# Mutating a minibinder against an FHA domain-containing protein from Actinomycetota

Target sequence: MSVTAEDPKHDLTSTINLSSLKALSPHVAAIMDSLSEEERSVLAKLPPGSAMLLVVSGPARGSRFLLNIGSTRIGRSPESDIFLDDVTVSRSHAVVEHSVGSNYLVKDVGSLNGTYVDGVVTNERVLSNGSELHIGKYKLVFFINDKNLFAKP

Starting binder: MDIERYVEETAEELEEAYENGEISYEEFKERAKEYADRGLELLEENGLMSKKEAKKDRKKFRKLFKKLANDPELYYDFFEDIHSYLYAVVLMNQ

Folding the sequences together gives this model.
């Protein structure tokens, strides 16, 4: 396919609709209800096509990390893109991969304590809105402003 | 500040020119690389991205542009991802 099927002038200034996000499932609604006003304000700024991880547990609660194109490395190493400074986190713990035209995928890269998605130890998992990552003592929640979230009532 | 305008308007103009056949794929590729480099430079200059972060992203994007050079559909998708990413950095730091 040489061009997209969509209108090339789609509006990147559209931000995530928090009500639409909550409507995705009771699980996502519960997460949204547990966020502070400040945390929800940050989430609302996420433009279409972008994704982030939000720390919801621990001393770094409220920290947000915009996910990059390609690989985003998570670990205790200073070389990590998401630096989680705690001994329960391996130096090279996990990576979130976003291949162009594809989903976001978390991979454990040989961590000592494992990478959990929604409470299940995971070698590799596709992330969706509300996915909960446990890495060491950190709990992070994945959010994406998927262009299709605003396409249907 | 003009960074938000640059990030949005430059990308839209390039996308339209390519989609309307006004520029070739070879021209689109060159301008997409220029857009990414300039966008990262502006983020760094305005304190929205550290020098280290900008250097990492520049290297990563350069490798992806090279990897995707022979796949115009994915190249275009990558350009749109860059546009969204740069814009997200601007918006989330306001």
């Amino acid at each position: 396919m040489s061009v997209t099927a969509e209108d090339p002038k789609h509006d990147l200034t559209s931000t995530i609709n928090l009500s639409s996000l909550k409507a995705l499932s009771p699980h996502v609604a519960a997460i949204m209800d547990s966020l502070s006003e400040e945390e929800r304000s940050v989430l609302a700024k996420l433009p279409p096509g972008s994704a982030m991880l939000l720390v919801v547990s621990g001393p770094a609660r409220g920290s947000r990390f915009l996910l990059n194109i390609g690989s985003t490395r998570i670990g205790r190493s200073p070389e990590s893109d998401i630096f989680l400074d705690d001994v329960t986190v391996s130096r090279s713990h996990a990576v979130v991969e976003h291949s162009v035209g594809s989903n976001y995928l978390v991979k454990d890269v040989g961590s000592l304590n494992g990478t959990y998605v929604d409470g299940v130890v995971t070698n590799e998992r596709v992330l969706s809105n509300g996915s909960e990552l446990h890495i060491g003592k950190y709990k992070l929640v994945f959010f994406i402003n998927d262009k299709n979230l605003f396409a249907k009532p | 500040m003009d960074i938000e305008r640059y990030v949005e308007e430059t990308a839209e103009e390039l996308e339209e020119a390519y989609e309307n056949g006004e520029i070739s794929y070879e021209e689109f590729k060159e301008r997409a690389k220029e857009y990414a480099d300039r966008g990262l430079e502006l983020l760094e200059e305005n304190g929205l991205m550290s020098k280290k972060e900008a250097k990492k992203d520049r290297k990563k994007f350069r490798k992806l542009f090279k990897k995707l050079a022979n796949d115009p559909e994915l190249y275009y998708d990558f350009f749109e991802d860059i546009h969204s990413y740069l814009y997200a950095v601007v918006l989330m730091n306001q």

All structures here came from modelling, and the effects on binding were predicted from those modelled interfaces, not measured.

## Step 1: Asp81Tyr and Val89Phe

The calculation strongly disfavored Asp81Tyr with Val89Phe. In the binder's fourth helix, Asp81 had rested against target Ile69, while Val89 grazed target Leu66. The mutant could not be placed reliably on the target. Two bulky rings may have crowded the interface, but neither was tested alone.

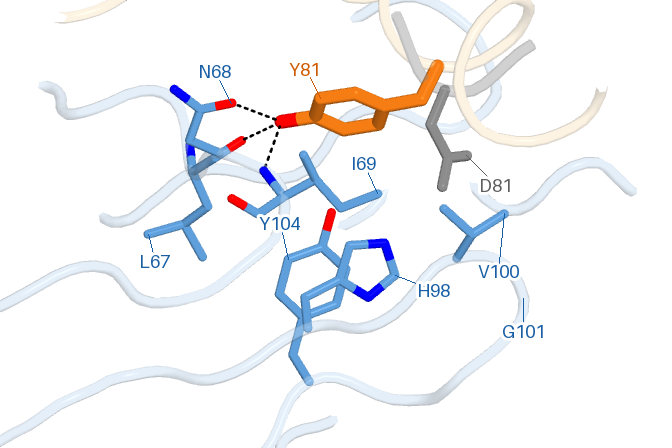
Asp81Tyr near target Ile69, His98 and Val100, with the old side chain in gray, the new one in orange and target residues in blue. In every panel, a dashed line is a polar contact in that particular model; the text follows the consensus of the predictions, so the two can differ.

## Step 2: Ala88Ser

Ala88Ser was predicted to bind more weakly. The alanine, in helix 4, had packed against target Pro47 and Leu66. No dependable bound model emerged with serine, whose hydroxyl would probably be costly to bury between nonpolar side chains.

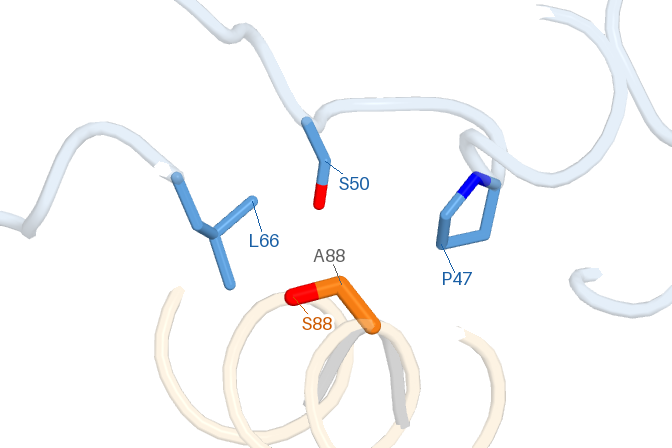
Ala88Ser overlaid on the parent's pose, beside target Pro47, Ser50 and Leu66.

## Step 3: Glu16Asn

Glu16Asn left predicted binding essentially unchanged and was not kept. Neither residue at this helix 1 position made a consistent contact with the target, so removing the charge presumably mattered little.

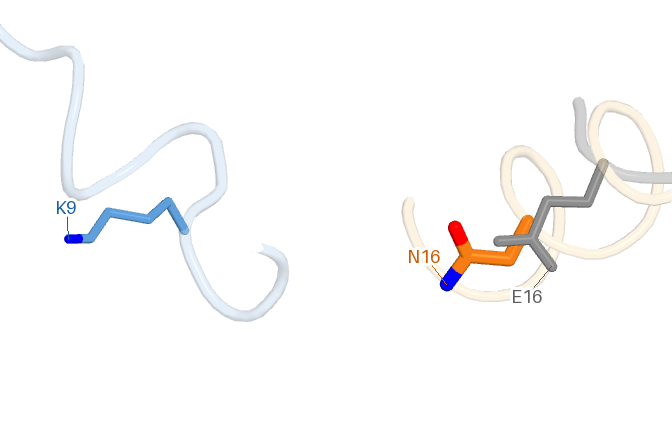
Glu16Asn, shown with target Lys9.

## Step 4: Glu16Asn and Leu68Glu

Combining Glu16Asn with Leu68Glu was predicted to be harmful. Binder Leu68, in helix 3, had leaned on target Val100, and the mutant's pose was uncertain. Since Glu16Asn alone was neutral, the likely cause was a carboxylate replacing a hydrophobic contact.

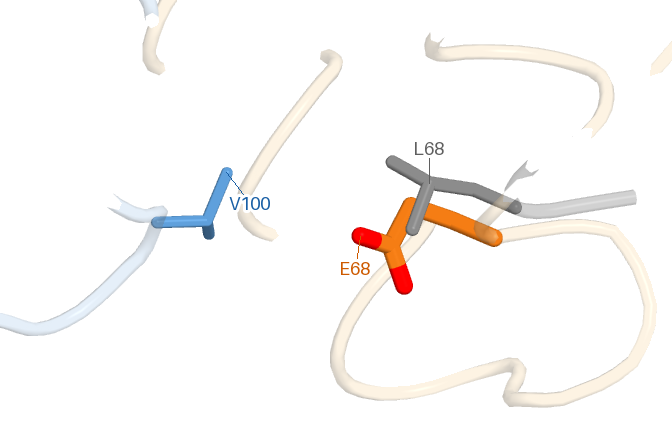
Leu68Glu next to target Val100.

## Step 5: His83Met

Predicted binding was weaker with His83Met. The helix 4 histidine had packed against target Leu12. Methionine might seem a reasonable partner for leucine, but the mutant gave no trustworthy pose, and the contacts do not explain why.

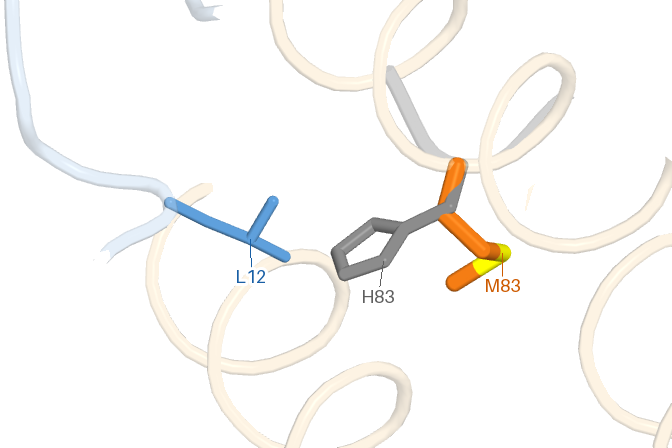
His83Met beside target Leu12.

## Step 6: Glu73Leu and Phe78Asp

The helix 4 pair Glu73Leu and Phe78Asp was predicted to bind much more weakly. Glu73 had no regular partner, whereas Phe78 had spanned target Ile69 and Val100. The mutant's position on the target was unresolved. Swapping a ring for a short acid on that hydrophobic patch is the more plausible cause, though it was not isolated.

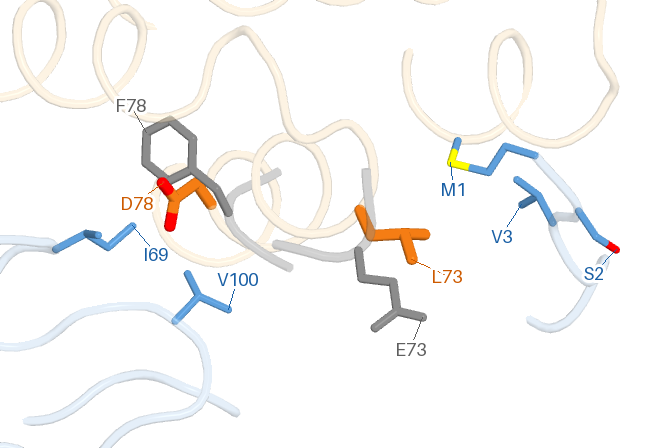
Phe78Asp and Glu73Leu, with target Ile69, Val100 and Met1 through Val3.

## Step 7: Glu73Asp and Leu91Gln

Glu73Asp with Leu91Gln was disfavored by the calculation. Both sit in helix 4, where Glu73 had no lasting target contact and Leu91 only brushed target Lys45. No convincing complex was obtained, and such sparse starting contacts leave the loss unexplained.

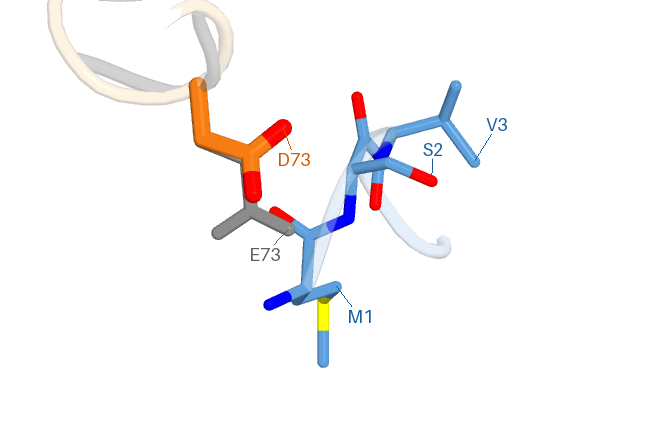
Glu73Asp superimposed on the parent's pose, with target Met1, Ser2 and Val3.

## Step 8: Lys60Arg and Glu80Lys

Lys60Arg with Glu80Lys was predicted to bind more tightly, and this variant became the parent sequence. In helix 3, Lys60 had hydrogen-bonded to the backbone of target Ile69 and Ser71. Arginine kept the Ile69 bond and laid its longer side chain against target Asn68.

The other changes looked unhelpful. In helix 4, Glu80's salt bridge to target Lys147 gave way to two neighboring positive charges, and binder Asp57 and Tyr85 lost their contacts with Asn68. Arginine's packing may have compensated, but the gain belongs to the pair.

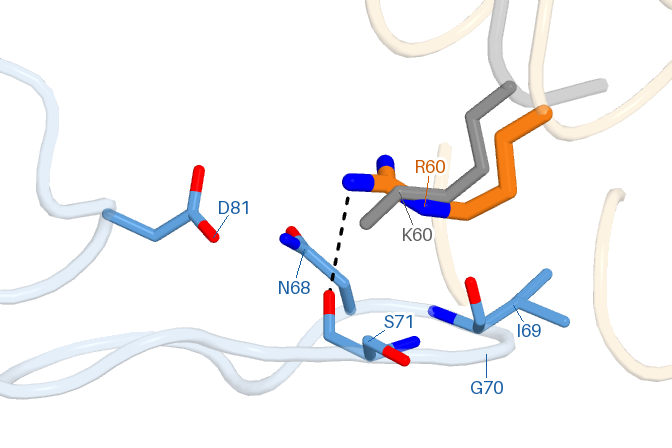
Lys60Arg near target Asn68, Ile69 and Ser71.

## Step 9: Phe61Tyr

Predicted binding became much stronger with Phe61Tyr, which joined the parent sequence. The helix 3 phenylalanine had packed on target Ile69. Tyrosine preserved that contact while also packing against and hydrogen-bonding to target Asn68. Its hydroxyl apparently suited a loop that presents a polar amide beside a hydrophobic side chain.

Nearby, binder Asp57 regained its bond to Asn68, Leu64 met Ile69, and Tyr85 reached target Leu67. Binder Leu68 and Asp81 loosened their packing, and Ser84 lost a bond to the backbone of target Ser50.

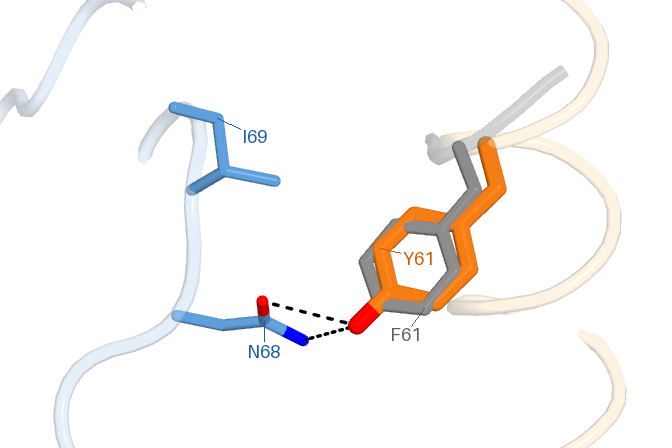
Phe61Tyr alongside target Asn68 and Ile69.

## Step 10: Glu8His and Tyr61Thr

Together, Glu8His and Tyr61Thr were predicted to be very harmful. Position 8, in helix 1, had no stable target contact with either residue. Thr61 lost tyrosine's interactions with target Asn68 and scarcely reached Ile69, and binder Asp57, Arg60 and Leu64 also lost contacts with that loop. New interactions from helix 4 did not compensate. The missing ring probably mattered most, as it seemed to brace its neighbors.

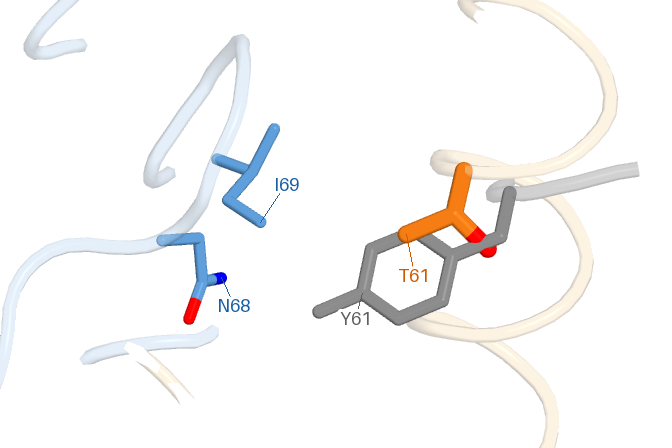
Tyr61Thr facing target Asn68 and Ile69.

## Step 11: Leu68Tyr

Leu68Tyr was predicted to be harmless but no improvement, so leucine stayed. Binder Leu68 by then only skimmed target Val100. Tyrosine packed against it more fully, and binder Asp81 settled back onto target Ile69. This position seemed to tolerate a larger ring better than the charge tried in step 4.

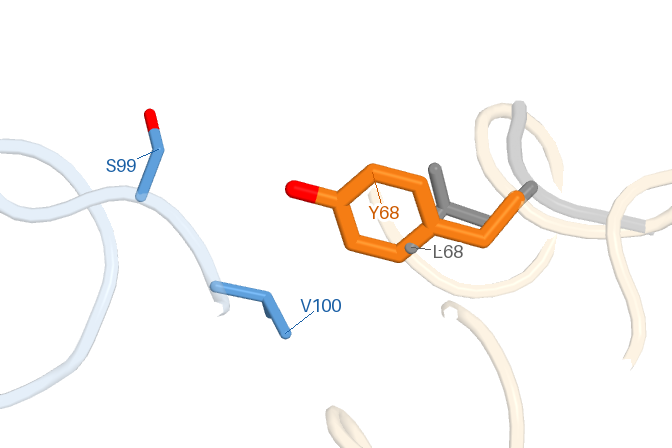
Leu68Tyr near target Ser99 and Val100.

## Step 12: Asp57Asn and Asp81Leu

The calculation favored Asp57Asn with Asp81Leu, and both entered the parent sequence. In helix 3, Asn57 retained aspartate's hydrogen bond to target Asn68. Binder Asp81 had made only glancing contacts, whereas leucine nestled against target His98, Val100, Leu149 and Phe150. Binder Asp77 also met Phe150, while Lys80 packed on Leu149 and hydrogen-bonded to its backbone.

Filling a largely nonpolar site with leucine is an appealing explanation, although the mutations were not separated. The tyrosine tried there in step 1 may have been too large, or undermined by its companion mutation.

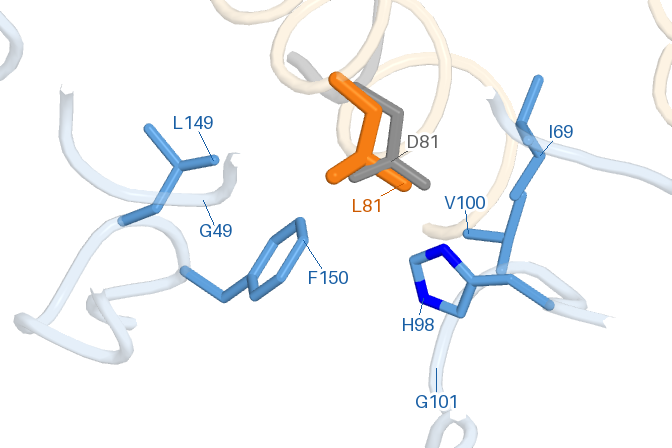
Asp81Leu among target His98, Val100, Leu149 and Phe150.

## Step 13: Asp77Glu and Lys80Glu

Asp77Glu with Lys80Glu made no appreciable difference to predicted binding and was set aside. Helix 4 position 77 moved from target Phe150 to Val100 and bonded to the Gly101 backbone. Position 80 exchanged its Leu149 contacts for the salt bridge with target Lys147. Meanwhile, binder Leu81 lost target Phe150 and Met92 lost target Val42, so gains and losses seemingly canceled.

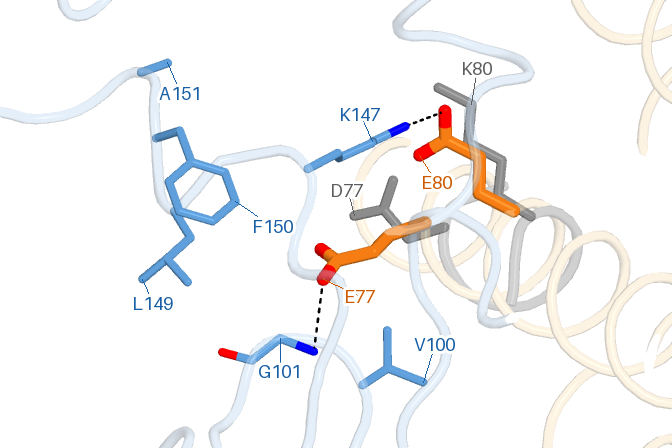
Lys80Glu and Asp77Glu, with target Val100, Gly101, Lys147, Leu149 and Phe150.

## Step 14: Glu12His and Leu64Asp

The variant carrying Glu12His and Leu64Asp was predicted to bind more weakly. In helix 1, position 12 merely traded a faint contact with target Lys9 for one with His10. In helix 3, Leu64 had packed on target Ile69, which the shorter, charged aspartate hardly reached. Binder Gln94 also lost its backbone bond to target Lys45. Poorer coverage of Ile69 is the likelier, though unproven, cause.

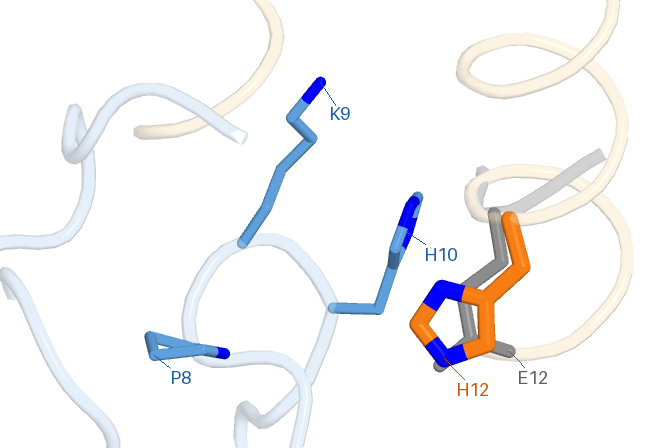
Glu12His near target Pro8, Lys9 and His10.

## Step 15: Tyr61Phe and Glu73Ala

Predicted binding weakened with Tyr61Phe and Glu73Ala. Position 73 had no persistent target contact either way. Phe61 still packed on target Ile69 but no longer engaged Asn68, and binder Tyr85 lost target Leu67. Alongside step 9, this suggests that the hydroxyl contributed something the ring alone could not.

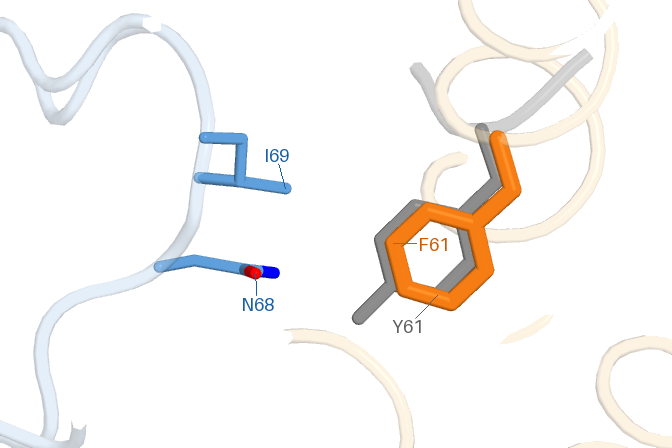
Tyr61Phe beside target Asn68 and Ile69.

## Step 16: Leu74Asp

Leu74Asp was neutral in the calculation and was not adopted. Aspartate kept this helix 4 position's contact with target Val100, and binder Tyr87 picked up target Thr13. The position may be exposed enough for a carboxylate to stay solvated, so touching a hydrophobic residue need not demand a hydrophobic side chain.

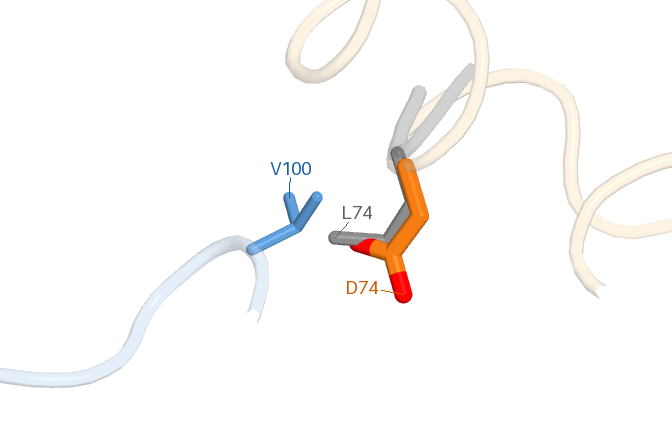
Leu74Asp next to target Val100.

## The resulting design

The best design came from step 12 and carried Asp57Asn, Lys60Arg, Phe61Tyr, Glu80Lys and Asp81Leu. Its interface was modelled with confidence, and it was predicted to bind much more tightly than the starting binder.

Final sequence: MDIERYVEETAEELEEAYENGEISYEEFKERAKEYADRGLELLEENGLMSKKEAKKNRKRYRKLFKKLANDPELYYDFFKLIHSYLYAVVLMNQ

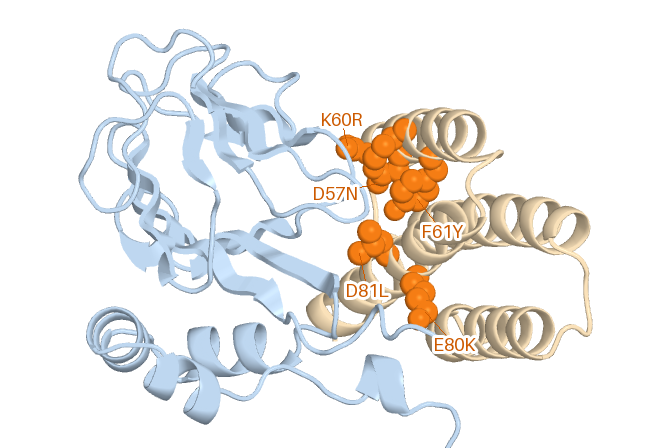
The whole final complex, with the target in pale blue, the binder in pale orange and side chains that differ from the start as orange spheres.

## What the predictions favor

The predictions favored a binder whose helices 3 and 4 combine hydrogen bonding with hydrophobic packing. At the target's Asn68–Ile69 loop, the clearest preference was tyrosine at binder position 61. Around it, the best model used a hydrogen-bonding side chain at 57, arginine at 60 to reach the target backbone, and hydrophobic Leu64 and Phe78 to cover Ile69.

Along binder helix 4, the favored design placed leucine at 81 against target Val100, Leu149 and Phe150, and a small nonpolar alanine at 88 against target Pro47 and Leu66. Histidine was preferred to methionine at 83. Binder Ser84 bonded to target Pro48 and Ser50, while Tyr85 and Met92 packed on target Leu66, though those three were never mutated. Binder positions 16 and 74 tolerated the substitutions tried, and a salt bridge from position 80 brought no evident advantage.

The calculations argued against losing the ring or hydroxyl at binder position 61, or putting serine at 88. With less certainty, because these mutations came in pairs, they also discouraged acids at 64, 68 and 78, and simultaneous bulky aromatics at 81 and 89.